The antibody Fv described here covers a largely helical surface of a DUF3870 domain-containing protein from Clostridia. Helices, an adjoining loop and nearby strands present acidic side chains, some basic ones and a small hydrophobic patch.

Target sequence: MGKVHDLTGVQILNYDKNTIYVTGLAKTSKTDPISDIFSTFFVGVMVNSTDNKIIDFTCNTVSQKTSSFIESIIVGYNLLEDMDEIVSQIERRFLGTAQKALIVALKDAQNKYKMFKESGISS

Starting Fv: VH: EVQLVQSGAEVKKPGESLKISCKGSGYTSTIHRIGWVRQMPGKGLEWMGLIRFSDGKTEYSPSFQGQVTISADKSITTAYLQWSSLKASDTAMYYCARGIFSPHPDDQSWGQGTLVTVSS VL: DIVMTQTPLSSPVTLGQPASISCRSSQSLLYKRGRYQLSWLQQRPGQPPRLLIYEASNRASGVPDRFSGSGAGTDFTLKISRVEAEDVGVYYCMQNLHSPVTFGGGTKVEIK

Folding the sequences together gives this model.
Amino acid sequence: MGKVHDLTGVQILNYDKNTIYVTGLAKTSKTDPISDIFSTFFVGVMVNSTDNKIIDFTCNTVSQKTSSFIESIIVGYNLLEDMDEIVSQIERRFLGTAQKALIVALKDAQNKYKMFKESGISS
Amino acid sequence: EVQLVQSGAEVKKPGESLKISCKGSGYTSTIHRIGWVRQMPGKGLEWMGLIRFSDGKTEYSPSFQGQVTISADKSITTAYLQWSSLKASDTAMYYCARGIFSPHPDDQSWGQGTLVTVSS
Amino acid sequence: DIVMTQTPLSSPVTLGQPASISCRSSQSLLYKRGRYQLSWLQQRPGQPPRLLIYEASNRASGVPDRFSGSGAGTDFTLKISRVEAEDVGVYYCMQNLHSPVTFGGGTKVEIK
């Protein structure tokens, strides 16, 4: 028996104080402003700042199934140290035109999180 | 498929050095980390540590920190477990494994084991 | 370190009968709502271990459906619905939520 993550659109989430929400974007082209809306991929990654492990995920898709599936294959990885394994999971299990954009967006989120950790600010 | 092939059995004396190997073959691009497990005769499993191929970074169980060295050669997809000075208590079977120490273990492989015997 | 305690230490079973193995962790293995970092390994005589169950209840590829895992929090169970001769061996629970990775002490399943 599995947990239905998107059954009601309501999930009770109690993030502890060490949770950091970091975003990432993938930009595929700058030559057409309208295509930026459809070619821009946004991810939100929630990370426990004490161990740098991914605890939750969201992205700009019309289907919560897509966001939930990506979450299911990346939660538990260390955002700073495990990108090669995260990419491998995505390449093997998330097929389609958004695959490369997802990888770029996750690497963008990793870079932003790395900068946060290097700054020493934990707001 | 991915296979892990370990170096052969070793018979050593206390004080000698030893380096055993675990070589990956097949789709080796899917091998991201190799972990080492000790099994003393008649005993259970003990996690010794692991190494990531991407950056060579190691993680050791506190029980094995400073007792062994885990290393790798990414160019031949091989991990190593090394002692500078063996003790009789190092007599055990040593396994390498990949996949099972990942957050999402869906693609496991185990080496066949390397029996290390240390006796005078 | 998270301590993993298995019971029983030995489980002699008549062929075709069920077996049940318990594992208790010293801390919760919950790492995301409803998901636990608890695995079960099987080691047949003279062979390396292999993964049977991950995330408490998911069968690894190629594992027969007579193996099932359940549990939550700190208490987990592996069941074999009908023990076959090939199921003889030692079974270990394992957690990989916190470093270091730790194993239970093992449960020997043998034919009576």
């Amino acid at each position: 028996m599995g947990k239905v993550h998107d059954l009601t659109g309501v999930q009770i989430l109690n993030y502890d104080k060490n949770t950091i929400y970091v975003t990432g974007l993938a930009k595929t082209s700058k030559t057409d402003p309208i295509s930026d809306i459809f070619s821009t991929f946004f991810v939100g990654v929630m990370v426990n700042s004490t161990d740098n492990k991914i605890i939750d995920f969201t992205c700009n898709t019309v289907s919560q199934k897509t966001s939930s599936f990506i979450e299911s294959i990346i939660v538990g990885y260390n955002l700073l140290e495990d990108m090669d394994e995260i990419v491998s999971q995505i390449e093997r299990r998330f097929l389609g035109t958004a695959q490369k954009a997802l990888i770029v967006a996750l690497k963008d989120a990793q870079n932003k999180y790395k900068m946060f950790k290097e700054s020493g600010i934990s707001s | 498929e991915v296979q892990l092939v370990q170096s052969g059995a070793e018979v050593k004396k206390p004080g000698e050095s030893l380096k055993i190997s675990c070589k990956g073959s097949g789709y080796t691009s899917t091998i991201h980390r190799i972990g080492w497990v000790r099994q003393m005769p008649g005993k259970g499993l003990e996690w010794m540590g692991l190494i990531r191929f991407s950056d060579g970074k190691t993680e050791y169980s506190p029980s094995f920190q400073g007792q062994v060295t885990i290393s790798a050669d990414k160019s031949i997809t091989t991990a190593y477990l090394q002692w500078s000075s063996l003790k009789a208590s190092d007599t055990a079977m040593y396994y390498c494994a990949r996949g099972i120490f990942s957050p999402h273990p869906d693609d496991q492989s185990w080496g066949q084991g390397t029996l290390v015997t240390v006796s005078s | 370190d998270i301590v993993m305690t298995q019971t029983p230490l030995s489980s002699p079973v008549t062929l075709g009968q069920p077996a049940s193995i318990s594992c208790r962790s010293s801390q919760s293995l919950l790492y995301k709502r409803g998901r636990y970092q608890l695995s079960w390994l099987q080691q047949r005589p003279g062979q390396p271990p292999r993964l049977l169950i991950y995330e408490a209840s998911n069968r690894a590829s190629g594992v027969p459906d007579r193996f099932s895992g359940s549990g939550a929090g700190t208490d987990f169970t592996l069941k074999i619905s009908r023990v076959e001769a090939e199921d003889v061996g030692v079974y270990y629970c394992m957690q990989n939520l916190h470093s270091p990775v730790t194993f239970g002490g093992g449960t020997k399943v043998e034919i009576k």

Residues are numbered sequentially along each chain, not by an antibody numbering scheme. Nothing was tested in an assay, and all structures and effects on binding are a model's predictions. Each trial mutates the best design so far and is compared with it.

Trial 1 makes heavy-chain His32Ser in CDR-H1, where the histidine lies against target Asp84, Glu85 and Ser88 and hydrogen-bonds to that serine. Predicted affinity falls sharply. The variant cannot be placed reliably on the target, so its contacts are unknown. Serine is probably too short to reproduce the ring's fit against the helix.

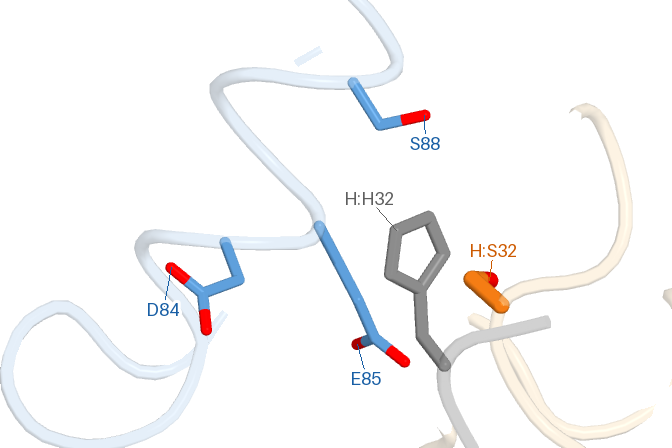
Heavy-chain His32Ser, with the old side chain in gray, the new one in orange and target Asp84, Glu85 and Ser88 in blue. In every panel, a dashed line is a polar contact in that particular model; the text follows the consensus of the predictions, so the two can differ.

Trial 2 introduces heavy-chain Arg52Asp in CDR-H2, replacing an arginine that rests on target Glu81 and forms a salt bridge with it. The mutation is predicted to diminish binding greatly, and no dependable binding mode emerges. Charge reversal likely turns attraction into repulsion, since target Glu81, Asp82 and Asp84 crowd this region with carboxylates.

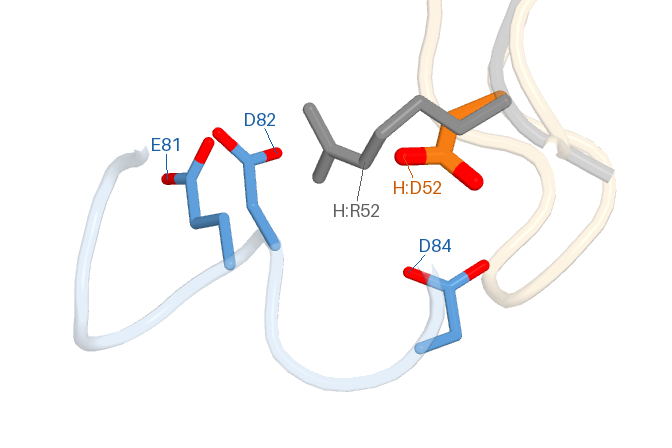
Heavy-chain Arg52Asp, overlaid on the earlier design's pose beside target Glu81, Asp82 and Asp84.

Trial 3 combines heavy-chain His32Asn and Arg33Asn. The histidine contacts target Asp84, Glu85 and Ser88, while its CDR-H1 neighbour forms salt bridges with target Asp82 and Glu85. A steep fall in predicted affinity follows, and the geometry of the complex is uncertain. Asparagine can hydrogen-bond but offers neither a ring nor a positive charge, and either loss could be responsible.

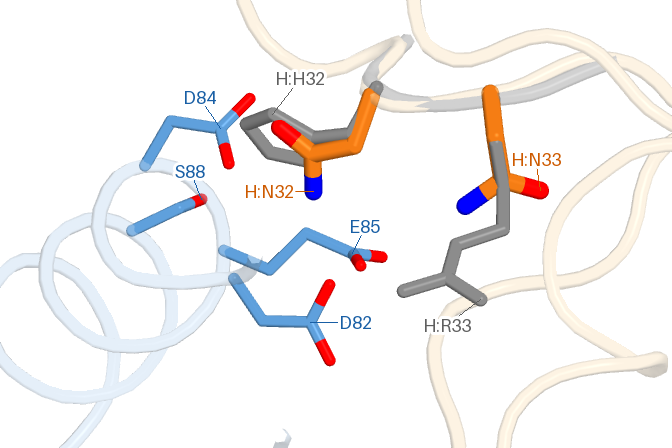
Heavy-chain His32Asn and Arg33Asn, superimposed on the earlier design's pose with target Asp82, Asp84, Glu85 and Ser88.

In trial 4, light-chain Arg33Tyr replaces a CDR-L1 residue that only grazes target Leu13. Predicted affinity is essentially unchanged, and the starting design is retained. The tyrosine brushes target Gln11 and Glu71. Elsewhere, heavy-chain Arg52 gains a salt bridge to target Asp82 and light-chain Arg35 settles against target Ser72, while heavy-chain Ser54 leaves target Asp84. Exchanging one marginal contact for another appears to matter little.

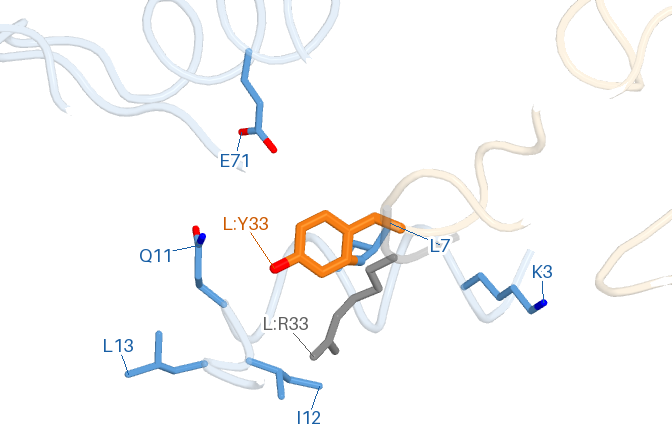
Light-chain Arg33Tyr near target Gln11, Leu13 and Glu71.

Trial 5 pairs heavy-chain His32Tyr with Asp106Gly in CDR-H3. The histidine sits on the target helix at Asp84, Glu85 and Ser88, and the aspartate forms a salt bridge with target Arg92. Together they are predicted to diminish binding severely. The model yields no trustworthy arrangement of the partners. Tyrosine may be too large for the histidine's site, or glycine may loosen the loop, but the effects cannot be separated.

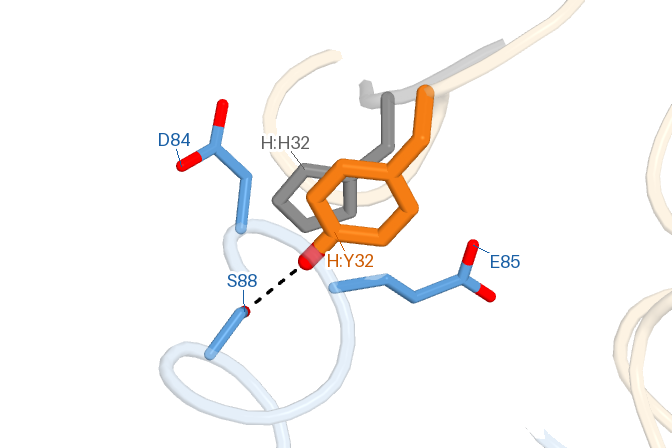
Heavy-chain His32Tyr with target Asp84, Glu85 and Ser88.

Trial 6 tests heavy-chain His104Phe in CDR-H3. This histidine nestles against target Ile73 and Tyr77 and hydrogen-bonds to the backbone of target Val75. Predicted affinity falls, and the variant's position is too uncertain to assign contacts. Phenylalanine keeps a flat ring but lacks nitrogen, which suggests that the site rewards hydrogen bonding as well as packing.

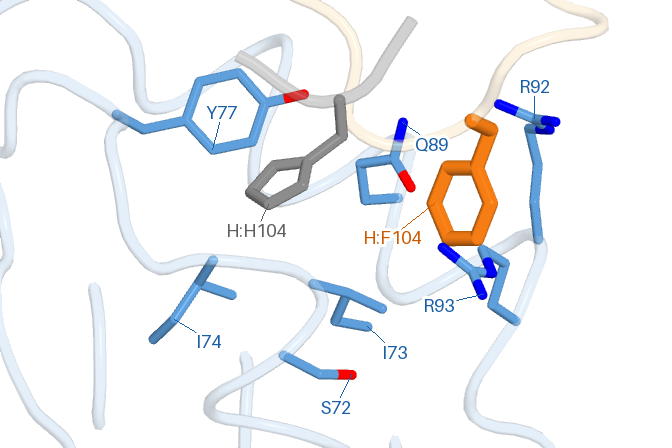
Heavy-chain His104Phe, laid over the earlier design's pose among target Ser72, Ile73, Tyr77 and Gln89.

Trial 7 makes light-chain Tyr31Leu in CDR-L1, where the tyrosine leans on target Val75. Predicted affinity rises, and this variant becomes the best design so far. Leucine covers both Val75 and Gly76 of the target. Heavy-chain Arg52 also gains a salt bridge to target Asp82, and heavy-chain His104 a hydrogen bond to the backbone of target Ser72. The smaller, branched side chain plausibly fits this nonpolar stretch of loop more closely.

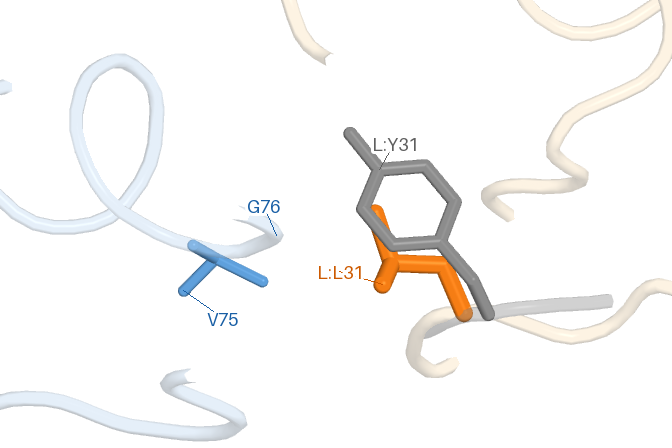
Light-chain Tyr31Leu beside target Val75 and Gly76.

Trial 8 joins heavy-chain His32Glu to light-chain Arg59Tyr. The histidine now touches target Glu85 and hydrogen-bonds to target Ser88, whereas the CDR-L2 arginine has no lasting contact. The pair is predicted to diminish binding and is dropped. Glutamate preserves the histidine's contacts but brings a negative charge close to target Glu85, and the tyrosine remains unengaged. Among other shifts, heavy-chain Ser102 loses a hydrogen bond to target Glu85. Repulsion is a likely cause, although neither mutation is tested alone.

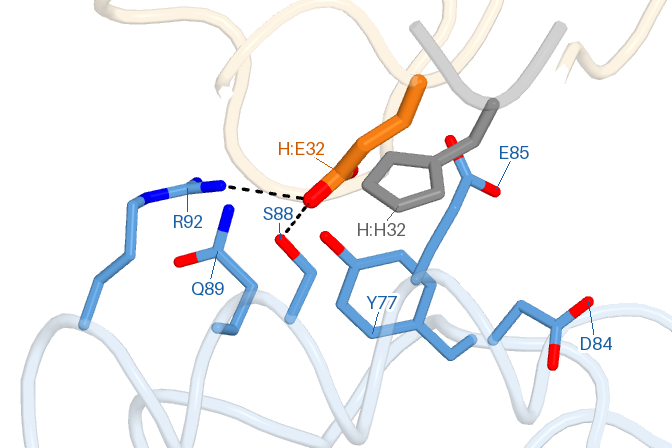
Heavy-chain His32Glu with target Asp84, Glu85, Ser88 and their neighbours.

Trial 9 introduces light-chain Asn58Tyr and Ala60Leu at CDR-L2 positions that do not consistently reach the target. Predicted affinity holds about level, so neither is kept. The larger side chains find no stable partner either. Contacts shift elsewhere, with heavy-chain Thr30 meeting target Arg92 and heavy-chain Arg52 losing its salt bridge to target Asp82, but the mutated positions seem too peripheral to contribute.

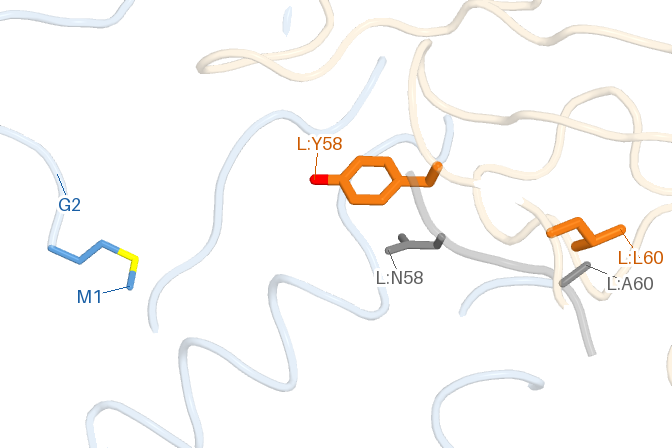
Light-chain Asn58Tyr and Ala60Leu, shown with target Met1 and Gly2.

In trial 10, heavy-chain Thr30Gln lengthens a CDR-H1 residue that skims target Arg92. There is no appreciable change in predicted affinity, and threonine stays. Glutamine touches the arginine just as lightly, while heavy-chain His104 loses its hydrogen bond to the backbone of target Ser72. Extra reach apparently adds little at this edge.

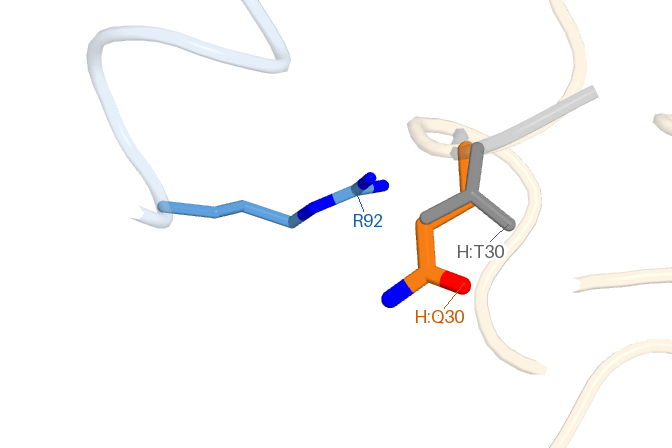
Heavy-chain Thr30Gln next to target Arg92.

Trial 11 makes heavy-chain Asp106Gln. Although paired with target Arg92 in the starting design, the aspartate has only glancing contact with target Gln89, Arg92 and Arg93 in the best design so far. The mutation is predicted to boost binding and is carried forward. Glutamine makes no persistent contact, heavy-chain Arg52 loses its packing on target Glu81 and its salt bridge to target Asp82, and heavy-chain Ser54 parts from target Asp84. These contacts do not explain the gain. One possibility is that removing a negative charge suits a mostly acidic surface.

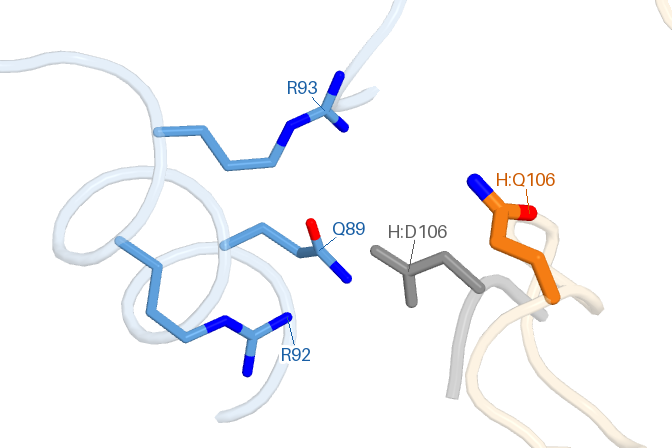
Heavy-chain Asp106Gln with target Gln89, Arg92 and Arg93.

Trial 12 combines heavy-chain Asp55Ser in CDR-H2 with light-chain Val101Tyr in CDR-L3. Neither original residue regularly meets the target. Predicted affinity rises, and both mutations enter the best design so far. The serine just reaches target Glu81, and the tyrosine target Lys53. Heavy-chain His32 gains a hydrogen bond to target Asp84, and heavy-chain Arg52 again rests on target Glu81 while moving its salt bridge to target Asp82. Light-chain Lys32 loses a hydrogen bond to the backbone of target Ile55. Less negative charge near the acidic patch may help, as may the tyrosine's bulk, but the gain can be assigned only to the pair.

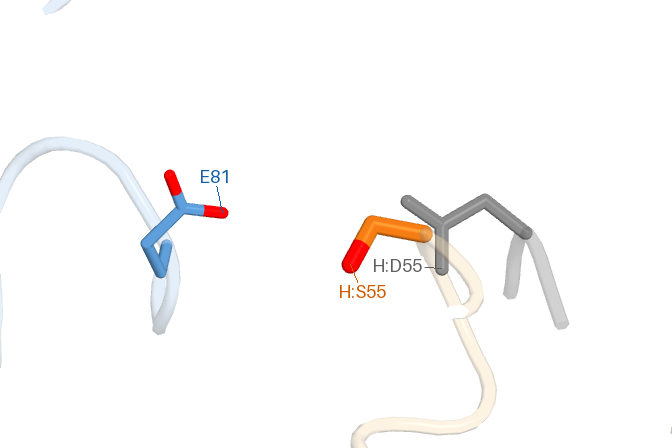
Heavy-chain Asp55Ser near target Glu81.

Trial 13 tests heavy-chain Thr30Trp, where the threonine still makes faint contact with target Arg92. Predicted affinity scarcely moves, and the mutation is set aside. The indole does lie against the arginine, and light-chain Lys32 recovers its hydrogen bond to target Ile55. As with glutamine here, the result suggests that this rim position has little to offer, even when a contact forms.

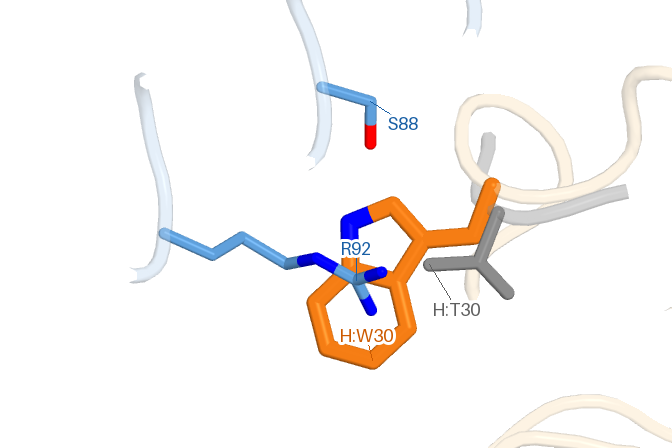
Heavy-chain Thr30Trp beside target Ser88 and Arg92.

Trial 14 makes heavy-chain Arg52Leu and His104Trp. The arginine contacts target Glu81 and pairs with target Asp82. The histidine hydrogen-bonds to the target backbone at Ser72 and Ile73 and fits against target Ile73, Tyr77 and Gln89. Predicted affinity falls, so neither mutation is retained. Leucine still touches target Glu81 but cannot form a salt bridge. Tryptophan keeps the backbone hydrogen bonds and trades packing on target Ile73 for target Arg93. Lost charge pairing would agree with trial 2, though the larger ring may also carry a cost.

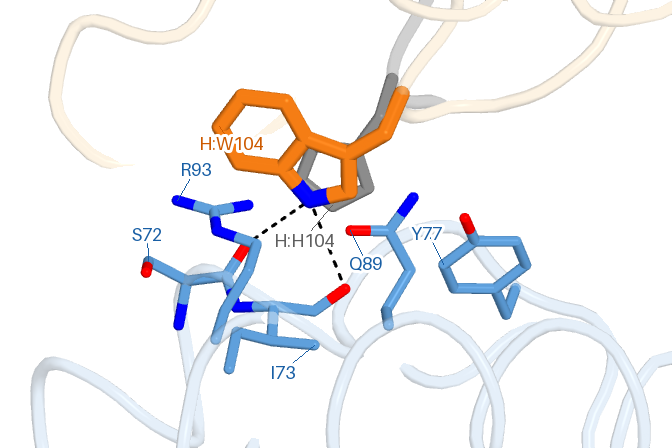
Heavy-chain His104Trp among target Ser72, Ile73, Tyr77, Gln89 and Arg93.

In trial 15, heavy-chain Ser102Gly removes a CDR-H3 side chain in slight contact with target Tyr77 and Glu85. Predicted affinity stays much the same, and serine is kept. Glycine makes no sustained contact, so the hydroxyl probably contributes little in this design.

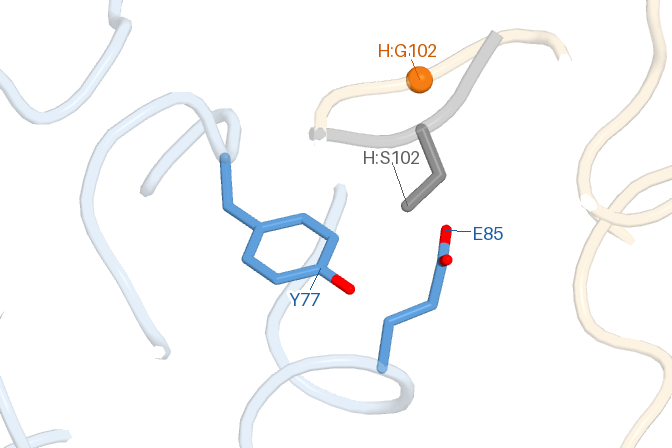
Heavy-chain Ser102Gly with target Tyr77 and Glu85.

The best design overall is that of trial 12, carrying heavy-chain Asp55Ser and Asp106Gln and light-chain Tyr31Leu and Val101Tyr. Its predicted affinity is far above that of the starting Fv, and its interface is modelled with confidence.

Final Fv: VH: EVQLVQSGAEVKKPGESLKISCKGSGYTSTIHRIGWVRQMPGKGLEWMGLIRFSSGKTEYSPSFQGQVTISADKSITTAYLQWSSLKASDTAMYYCARGIFSPHPQDQSWGQGTLVTVSS VL: DIVMTQTPLSSPVTLGQPASISCRSSQSLLLKRGRYQLSWLQQRPGQPPRLLIYEASNRASGVPDRFSGSGAGTDFTLKISRVEAEDVGVYYCMQNLHSPYTFGGGTKVEIK

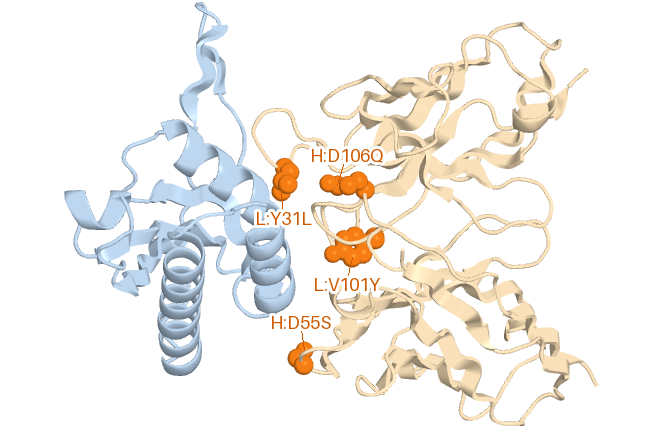
The whole final complex, with the target in pale blue, the Fv in pale orange and side chains that differ from the start as orange spheres.

Against this target, the predictions favor positive charge facing the acidic residues. Heavy-chain Arg33, Arg52 and Lys57 engage the target's Glu81, Asp82 and Glu85 cluster, while light-chain Lys32 and Arg33 meet target Glu71, with the lysine also reaching target Asp56. Histidine, a compact ring that both packs and hydrogen-bonds, is preferred at heavy-chain positions 32 and 104. The target loop from Val75 to Tyr77 suits modest nonpolar side chains, supplied by light-chain Leu31 and heavy-chain Pro103. The predictions also favor glutamine over aspartate at heavy-chain position 106, and heavy-chain Ser55 together with light-chain Tyr101. They argue against placing carboxylates beside the acidic cluster, removing the arginines that pair with it, or replacing either histidine, and they show no benefit from added bulk at heavy-chain position 30 or light-chain positions 58 and 60.